# Reshaping a minibinder for a Streptomyces recombinase domain

The starting design was a 64-residue minibinder with three helices, and it had no reliably predicted position on its target, a resolvase/invertase-type recombinase catalytic domain-containing protein from an unclassified Streptomyces. All structures and binding effects described here were computed, not measured.

Target sequence: MSEQVRAAVFVKGNTPDAALASRAQCEAWAAERGYEVVECYESAGRMDVLLDVMNDIALRRFDVLVAAKTTEFGRQARPVQALVDRANRFGVVVSLVGAAEDLTSPSGHLVLALRTAEDEAIEAREEW

Starting design: MSEQIKEAKELIRKKFENYKKAKEKGLTGDIKVNFLILEKWKKILKENSPELLEYFKEVEKELQ

Here is the predicted structure of the unmutated complex.
């Protein structure tokens, strides 16, 4: 009757200690919500790991992607926006530890849009 | 109010504060970049959140 929500955890983890701390936060957050953690991605900032996540979203290998904070996915807003747009397209929720609203909600999209526009304006200036 | 809306309000206020500081210091490049960001944000808010657009305009008037 009940199906348990499947979660994946995404951790940037530039050091082993940072990775363990972020993963523990994400797993505790998932446990509080009754999610089953079925995967953990540790990127160390590499784009290829993020692309793997985007492929797994399209395959619906999990229902929720959990991260400690937005910057775990990257410093630049545009790739994070692409991730969230893909998650929305395939019905996957992107959840942040401690946040009442997920990044896939309308207000989460709005904040990302503001940050993306800021990054693009800064990038245009740097082409001087 | 949601945490994301609170974050949006903080972003708006800080950007206008930085814009005002850039104008006071005559930092022409920063003035141009901040103006472009604020104009882009106004358009996004107009399309997506009348309430945050009203806040944006209030801060704009306050920190002009």
């Amino acid at each position: 009757m009940s199906e348990q929500v499947r979660a994946a955890v995404f951790v940037k983890g530039n050091t082993p200690d940072a990775a363990l701390a972020s993963r523990a936060q994400c797993e505790a957050w998932a446990a509080e919500r009754g999610y089953e953690v079925v995967e953990c991605y540790e990127s160390a900032g590499r784009m290829d790991v993020l692309l793997d996540v985007m492929n797994d979203i399209a395959l619906r290998r999990f229902d929720v992607l959990v991260a400690a904070k937005t910057t775990e996915f990257g410093r630049q807003a545009r790739p994070v926006q692409a991730l969230v747009d893909r998650a929305n397209r395939f019905g996957v929720v992107v959840s942040l530890v401690g946040a009442a609203e997920d990044l896939t909600s309308p207000s989460g999209h709005l904040v990302l849009a503001l940050r993306t526009a800021e990054d693009e304006a800064i990038e245009a200036r740097e082409e001087w | 109010m949601s945490e994301q809306i609170k974050e949006a309000k903080e972003l708006i206020r800080k950007k206008f504060e930085n814009y005002k500081k850039a104008k006071e210091k005559g930092l022409t490049g920063d003035i141009k970049v901040n103006f472009l960001i604020l104009e882009k944000w106004k358009k996004i808010l107009k399309e997506n959140s009348p309430e945050l657009l009203e806040y944006f305009k209030e801060v704009e008037k306050e920190l002009q």

Each round made one or more swaps in the best design so far. Residues numbered up to 64 below are the binder's, and those with higher numbers are the target's.

## Round 1: E3->R, Q4->D, L11->F, L52->I

These swaps altered charge and bulk on helix 1 and reshaped L52 on helix 3. In silico, the variant's affinity declined relative to the starting design. Neither design had a dependable pose, so contacts could not explain why.

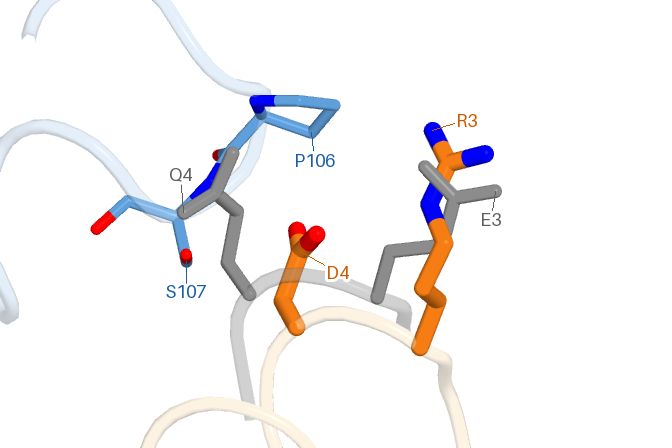
Q4->D and E3->R near target P106 and S107, with the old binder laid onto the new pose, old side chains gray, new ones orange and target residues blue. Only one of the repeated predictions is pictured each time, with dashes for its possible hydrogen bonds; the text goes by what most predictions agree on, which may be fewer bonds.

## Round 2: K32->I

On helix 2, a flexible, positive lysine became a branched hydrophobic residue. Predicted binding deteriorated. The binder's placement stayed uncertain, as did the cause.

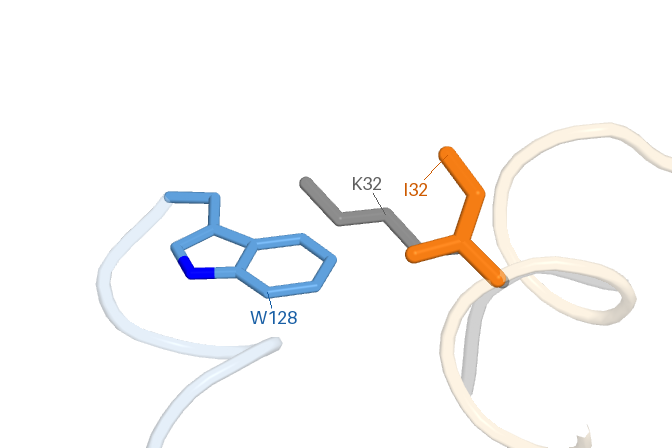
K32->I with target W128.

## Round 3: L45->Y

Further along helix 2, leucine gave way to a larger, hydroxyl-bearing ring. In this variant, modelled recognition of the target was poorer, with no trustworthy interface to interpret.

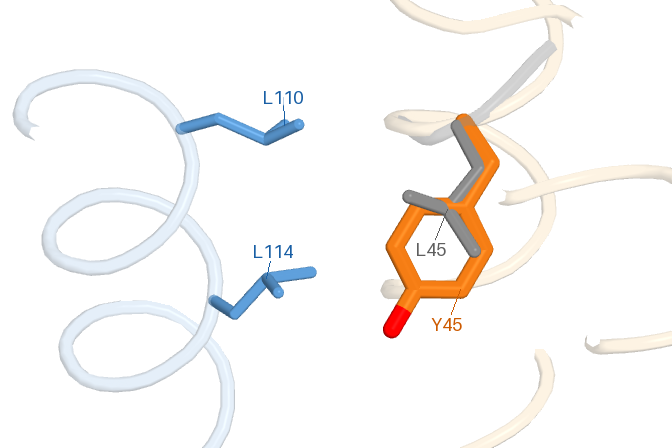
L45->Y with target L110 and L114.

## Round 4: I37->M

A branched side chain on helix 2 became longer and more flexible. Grafting I37->M onto the starting design loosened its predicted grip, again without a settled pose.

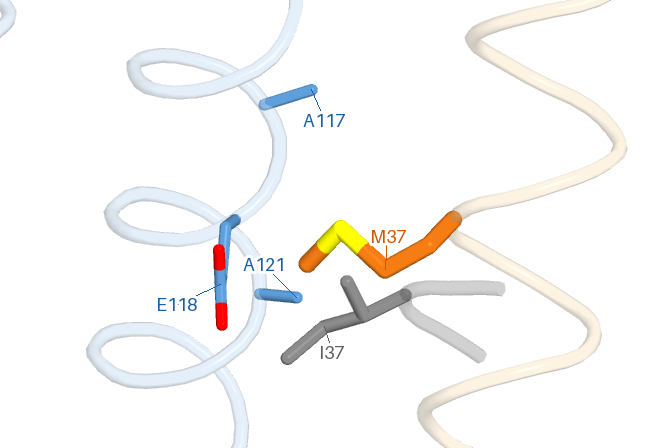
I37->M with target A117, E118 and A121.

## Round 5: S2->D, E3->A, D30->N, I44->M

These swaps shifted a negative charge toward the N-terminus and, on helix 2, neutralized D30 and lengthened I44. According to the prediction, they made the binder worse at holding the target. Its position remained unresolved, and the starting design was kept.

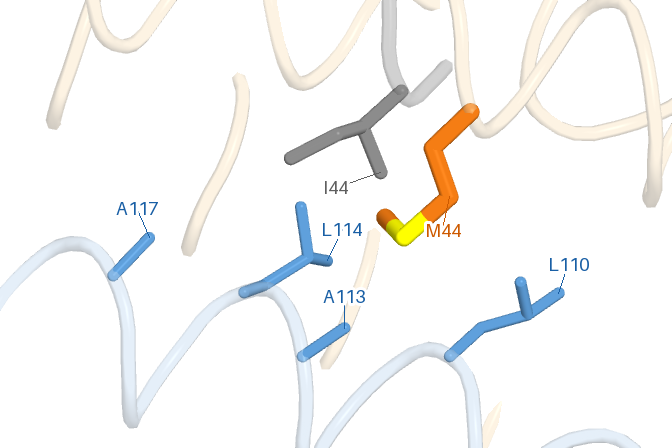
I44->M with target L110, A113, L114 and A117.

## Round 6: K15->H

K15 on helix 1, which had no assignable partner, became histidine. In the model, the swap appeared to boost binding, and it was carried forward.

The binder now adopted a credible pose, with H15 resting against target E118 and hydrogen-bonding to it. The compact ring may present a donor to this carboxylate more precisely than a mobile lysine can.

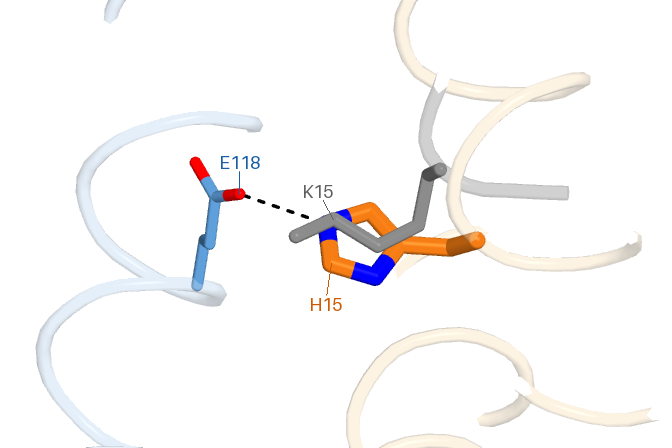
K15->H with target E118.

## Round 7: D30->R

D30 on helix 2 formed a salt bridge with target R125, and this swap reversed its charge. Computed affinity was on par with the best design so far, so D30 stayed.

R30 found no lasting partner, while binder Q4 gained a hydrogen bond to target S105. Either the bridge contributed little or the new bond offset its loss.

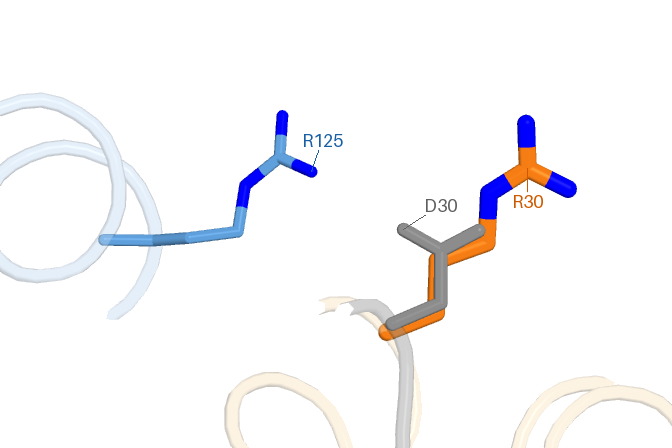
D30->R with target R125.

## Round 8: S2->R

S2, in the N-terminal loop, hydrogen-bonded to target E101. With arginine there, predicted binding deteriorated sharply, and the pose became unreliable. Although arginine can pair with glutamate, this spot may need serine's short reach.

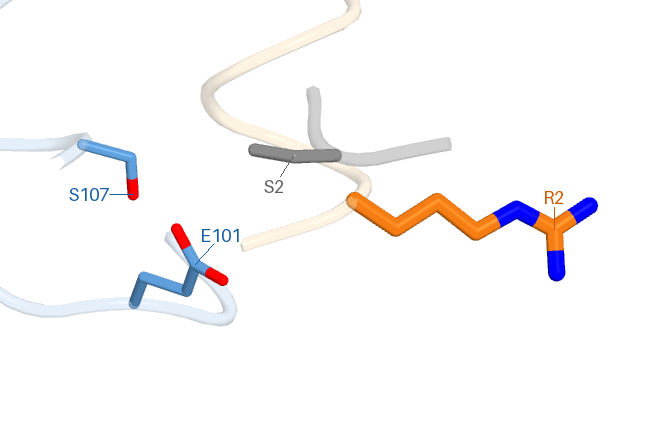
S2->R with target E101 and S107.

## Round 9: L11->D

L11 on helix 1 lay against target R115. In the aspartate variant, modelled recognition was poorer, and no clear pose emerged. Arginine has a hydrocarbon stem as well as a charged tip, and a short acid probably could not replace leucine's nonpolar contact.

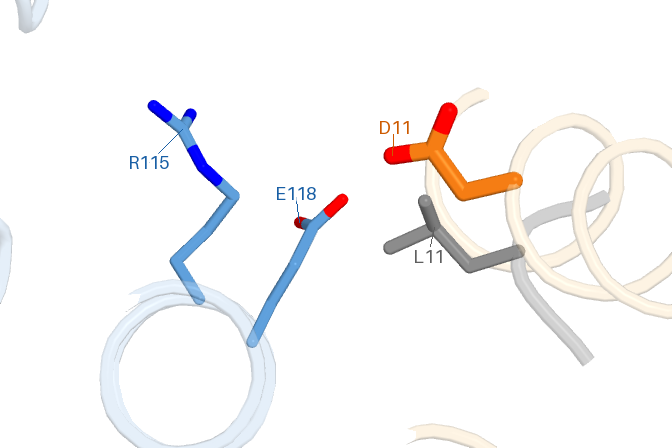
L11->D with target R115 and E118.

## Round 10: I5->M, L11->V, V33->A, L52->F

Binder I5, L11 and V33 touched target S107, R115 and R125 respectively, while L52 grazed L110. Introducing these swaps greatly loosened the predicted grip and left the binder without a definite position. Shortening both L11 and V33 may have removed useful packing, but no swap was isolated.

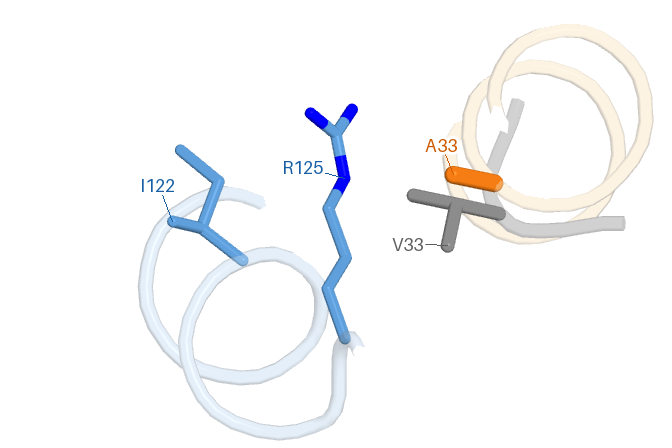
V33->A with target I122 and R125.

## Round 11: I37->S

I37 on helix 2 nestled against target E118 and A121. According to the prediction, serine made the binder far worse at holding the target, and the pose was no longer dependable. Since methionine had also fared worse in the starting design, isoleucine's shape may matter alongside its hydrophobicity.

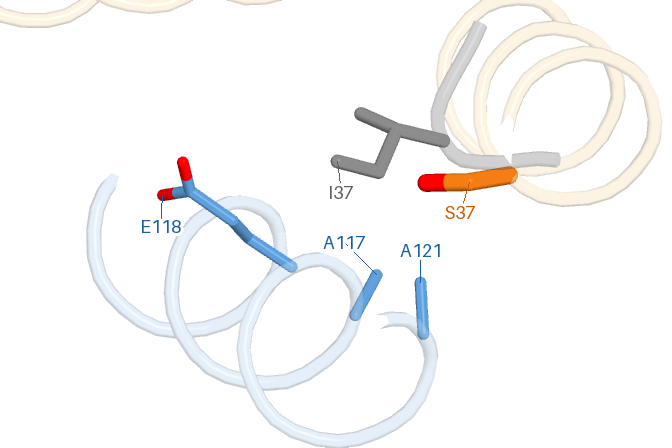
I37->S with target A117, E118 and A121.

## Round 12: E7->Q, K40->V, I44->V, L45->F

Binder E7 touched target V111 and formed a salt bridge with R115, and binder K40 did likewise with A117 and E120. I44 met target A113 and L114, while L45 met L110.

In the model, the swaps appeared to compromise binding severely, leaving no reliable pose. Removing the charges behind both bridges is a plausible cause, though the altered packing could also be responsible.

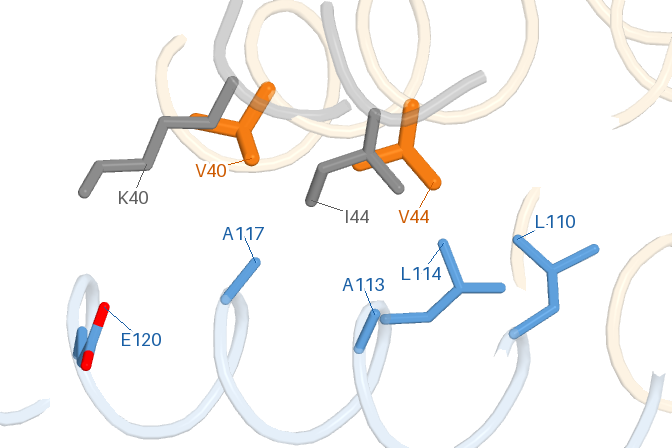
I44->V and K40->V with target L110, A113, L114, A117 and E120.

## Round 13: I44->A

This swap trimmed the helix 2 side chain covering target A113 and L114 to a methyl group. In silico, affinity declined steeply, and the binder could not be placed with confidence. Alanine favors helices, so the likelier problem was lost hydrophobic contact.

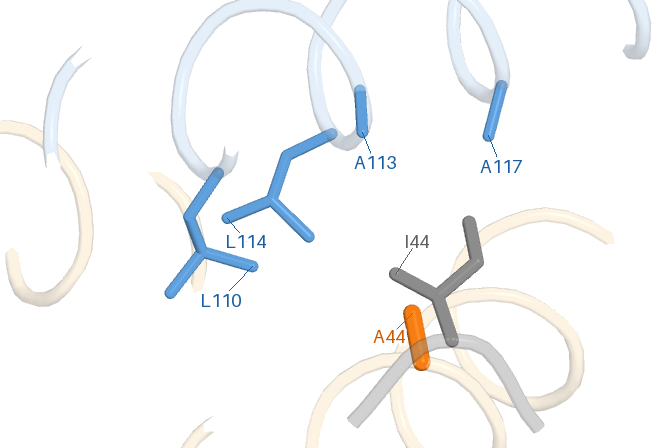
I44->A with target L110, A113, L114 and A117.

## Round 14: Q4->Y

Q4, early in helix 1, touched target E101, S107 and G108, hydrogen-bonding to S107 and the G108 backbone. With tyrosine, predicted binding improved greatly, and Y4 joined H15 in the best design so far.

Y4 gave up those hydrogen bonds for one to the E101 backbone and extended its contacts to target D102, L103 and V111. Binder V33 also gained packing against target A121 and I122. The broad ring probably filled the junction of the target's loop and helix more fully, perhaps helping to seat the whole binder.

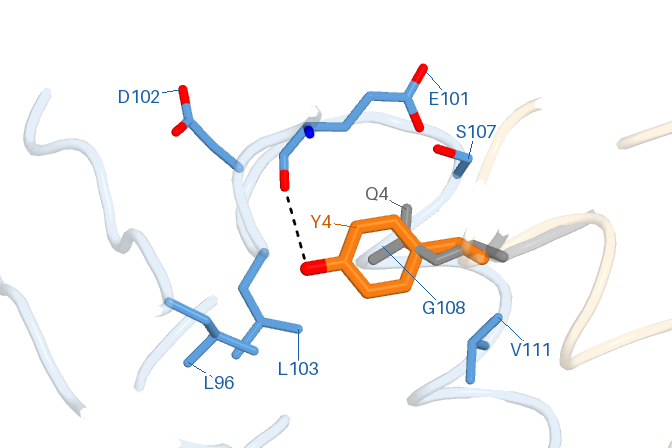
Q4->Y with target E101, D102, L103, S107, G108 and V111.

## Round 15: L11->M, W41->F, N48->E, L52->V

L11 leaned on target R115, while W41 on helix 2 touched L114 and hydrogen-bonded to its backbone. N48 and L52 only brushed target L110. In this variant, modelled recognition was better, and all four swaps were carried forward.

M11 spanned target L114, R115 and E118. F41 lost the hydrogen bond but covered L114, A117 and E118, while E48 hydrogen-bonded to target H109 and V52 remained marginal. Elsewhere, binder K40 reached A121, K14 came near the like-charged R115, and Y4 lost its E101 hydrogen bond and D102 contact. Broader packing along the target helix may have outweighed these costs, though no single swap can take the credit.

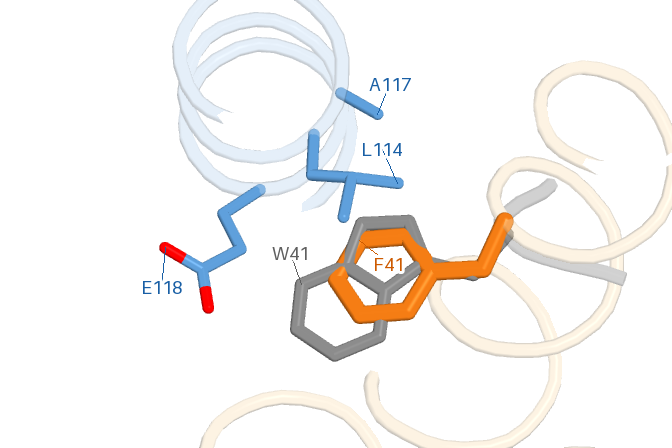
W41->F with target L114, A117 and E118.

## Round 16: Y4->K, K14->E, K40->Y, E48->R

Y4 occupied the target's loop-helix junction, K14 and K40 formed salt bridges with target E118 and E120, and E48 bonded to H109. Together, the swaps loosened the predicted grip.

K4 lost contact with L103, E14 had no stable partner, and Y40 touched E120 without pairing charges. R48 kept the H109 bond and added packing. Losing both bridges and the Y4 ring probably outweighed that gain.

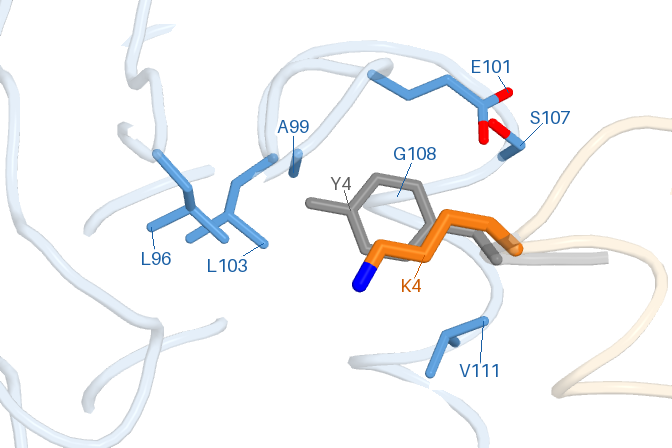
Y4->K with target E101, L103, S107, G108 and V111.

## Round 17: M11->Q, G29->Q, I44->M, E48->L

M11 covered target L114, R115 and E118, while G29 skimmed R125 and W128. I44 sat against A113 and L114, and E48 bonded to H109. According to the prediction, the swaps made the binder worse at holding the target.

Q11 scarcely reached E118, and L48 traded the hydrogen bond for contact with L110. Q29 settled against W128 and M44 added A117, but these gains perhaps could not repay the losses at positions 11 and 48.

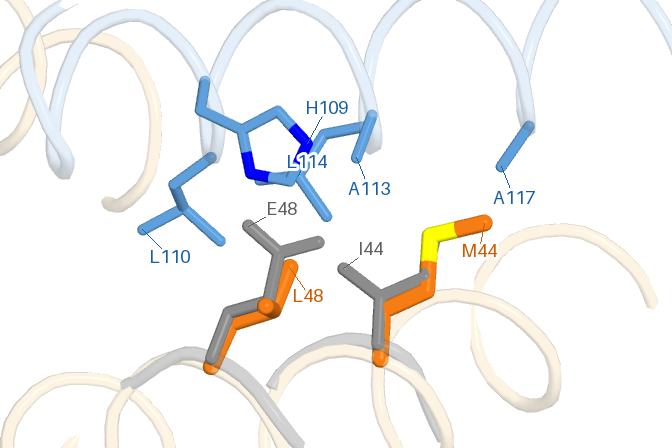
I44->M and E48->L with target H109, L110, A113, L114 and A117.

## Round 18: E7->L, M11->W, K14->W, V52->I

On helix 1, E7 and K14 paired with target R115 and E118, with M11 packed between them. V52 lay at the fringe of target L110. In the model, the swaps appeared to compromise binding heavily.

Both salt bridges vanished: L7 only grazed V111, and W14 made no persistent contact. W11 met V111, L114 and R115 but left E118, while I52 stayed peripheral. Hydrophobic bulk was probably a poor substitute for complementary charges here.

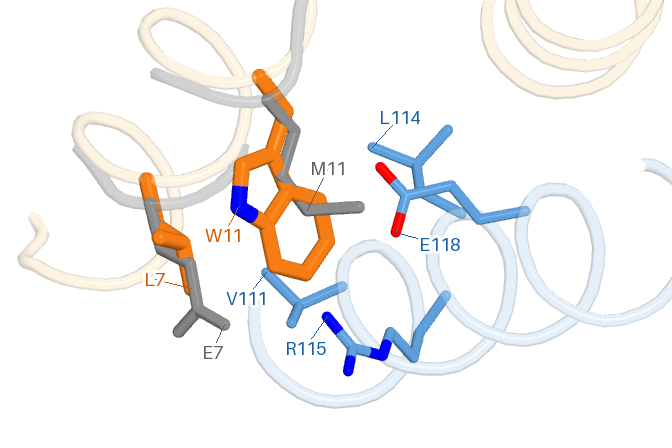
M11->W and E7->L with target V111, L114, R115 and E118.

## Round 19: Y4->F, I5->Q, K32->Y, F41->L

Y4 filled the loop-helix junction, I5 touched target S107, K32 touched W128, and F41 covered L114, A117 and E118. Computed affinity declined relative to the best design so far.

F4 and Y32 preserved their predecessors' contacts, but Q5 disengaged and L41 retained only L114. Binder K40 also lost its bridge to target E120. Thinner coverage of the target helix may explain the decline, although the swaps were not tested separately.

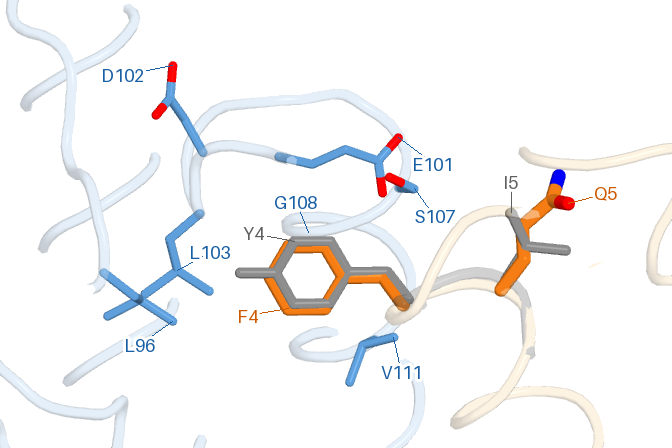
Y4->F and I5->Q with target E101, D102, L103, S107, G108 and V111.

## The final design and what the target wants

The best design overall came from round 15 and carried Q4->Y, L11->M, K15->H, W41->F, N48->E and L52->V. It had a confidently modelled interface and was predicted to bind far better than the start.

Final design: MSEYIKEAKEMIRKHFENYKKAKEKGLTGDIKVNFLILEKFKKILKEESPEVLEYFKEVEKELQ

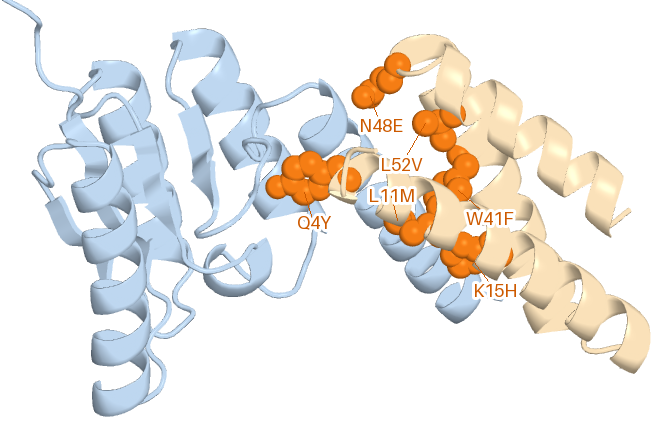
The final complex, with the target pale blue, the binder pale orange and side chains that differ from the start as orange spheres.

The predictions favor a binder that lays two helices along the target helix running from S107 to R125. The clearest gains came from tyrosine at binder position 4, against target L103, G108 and V111, and histidine at 15, bonded to E118. They also favor a hydrophobic center, with isoleucine at 37 and 44 and, on evidence from combined swaps, methionine at 11 and phenylalanine at 41 around target L114.

Around that center, the preferred design kept a small hydrogen-bonding residue at position 2 and matched binder E7, K14 and K40 to target R115, E118 and E120. The bridge from binder D30 seemed dispensable. The predictions argue against shrinking I37 or I44, placing arginine at 2 or an acid at 11, and trading the matched charges for hydrophobic side chains.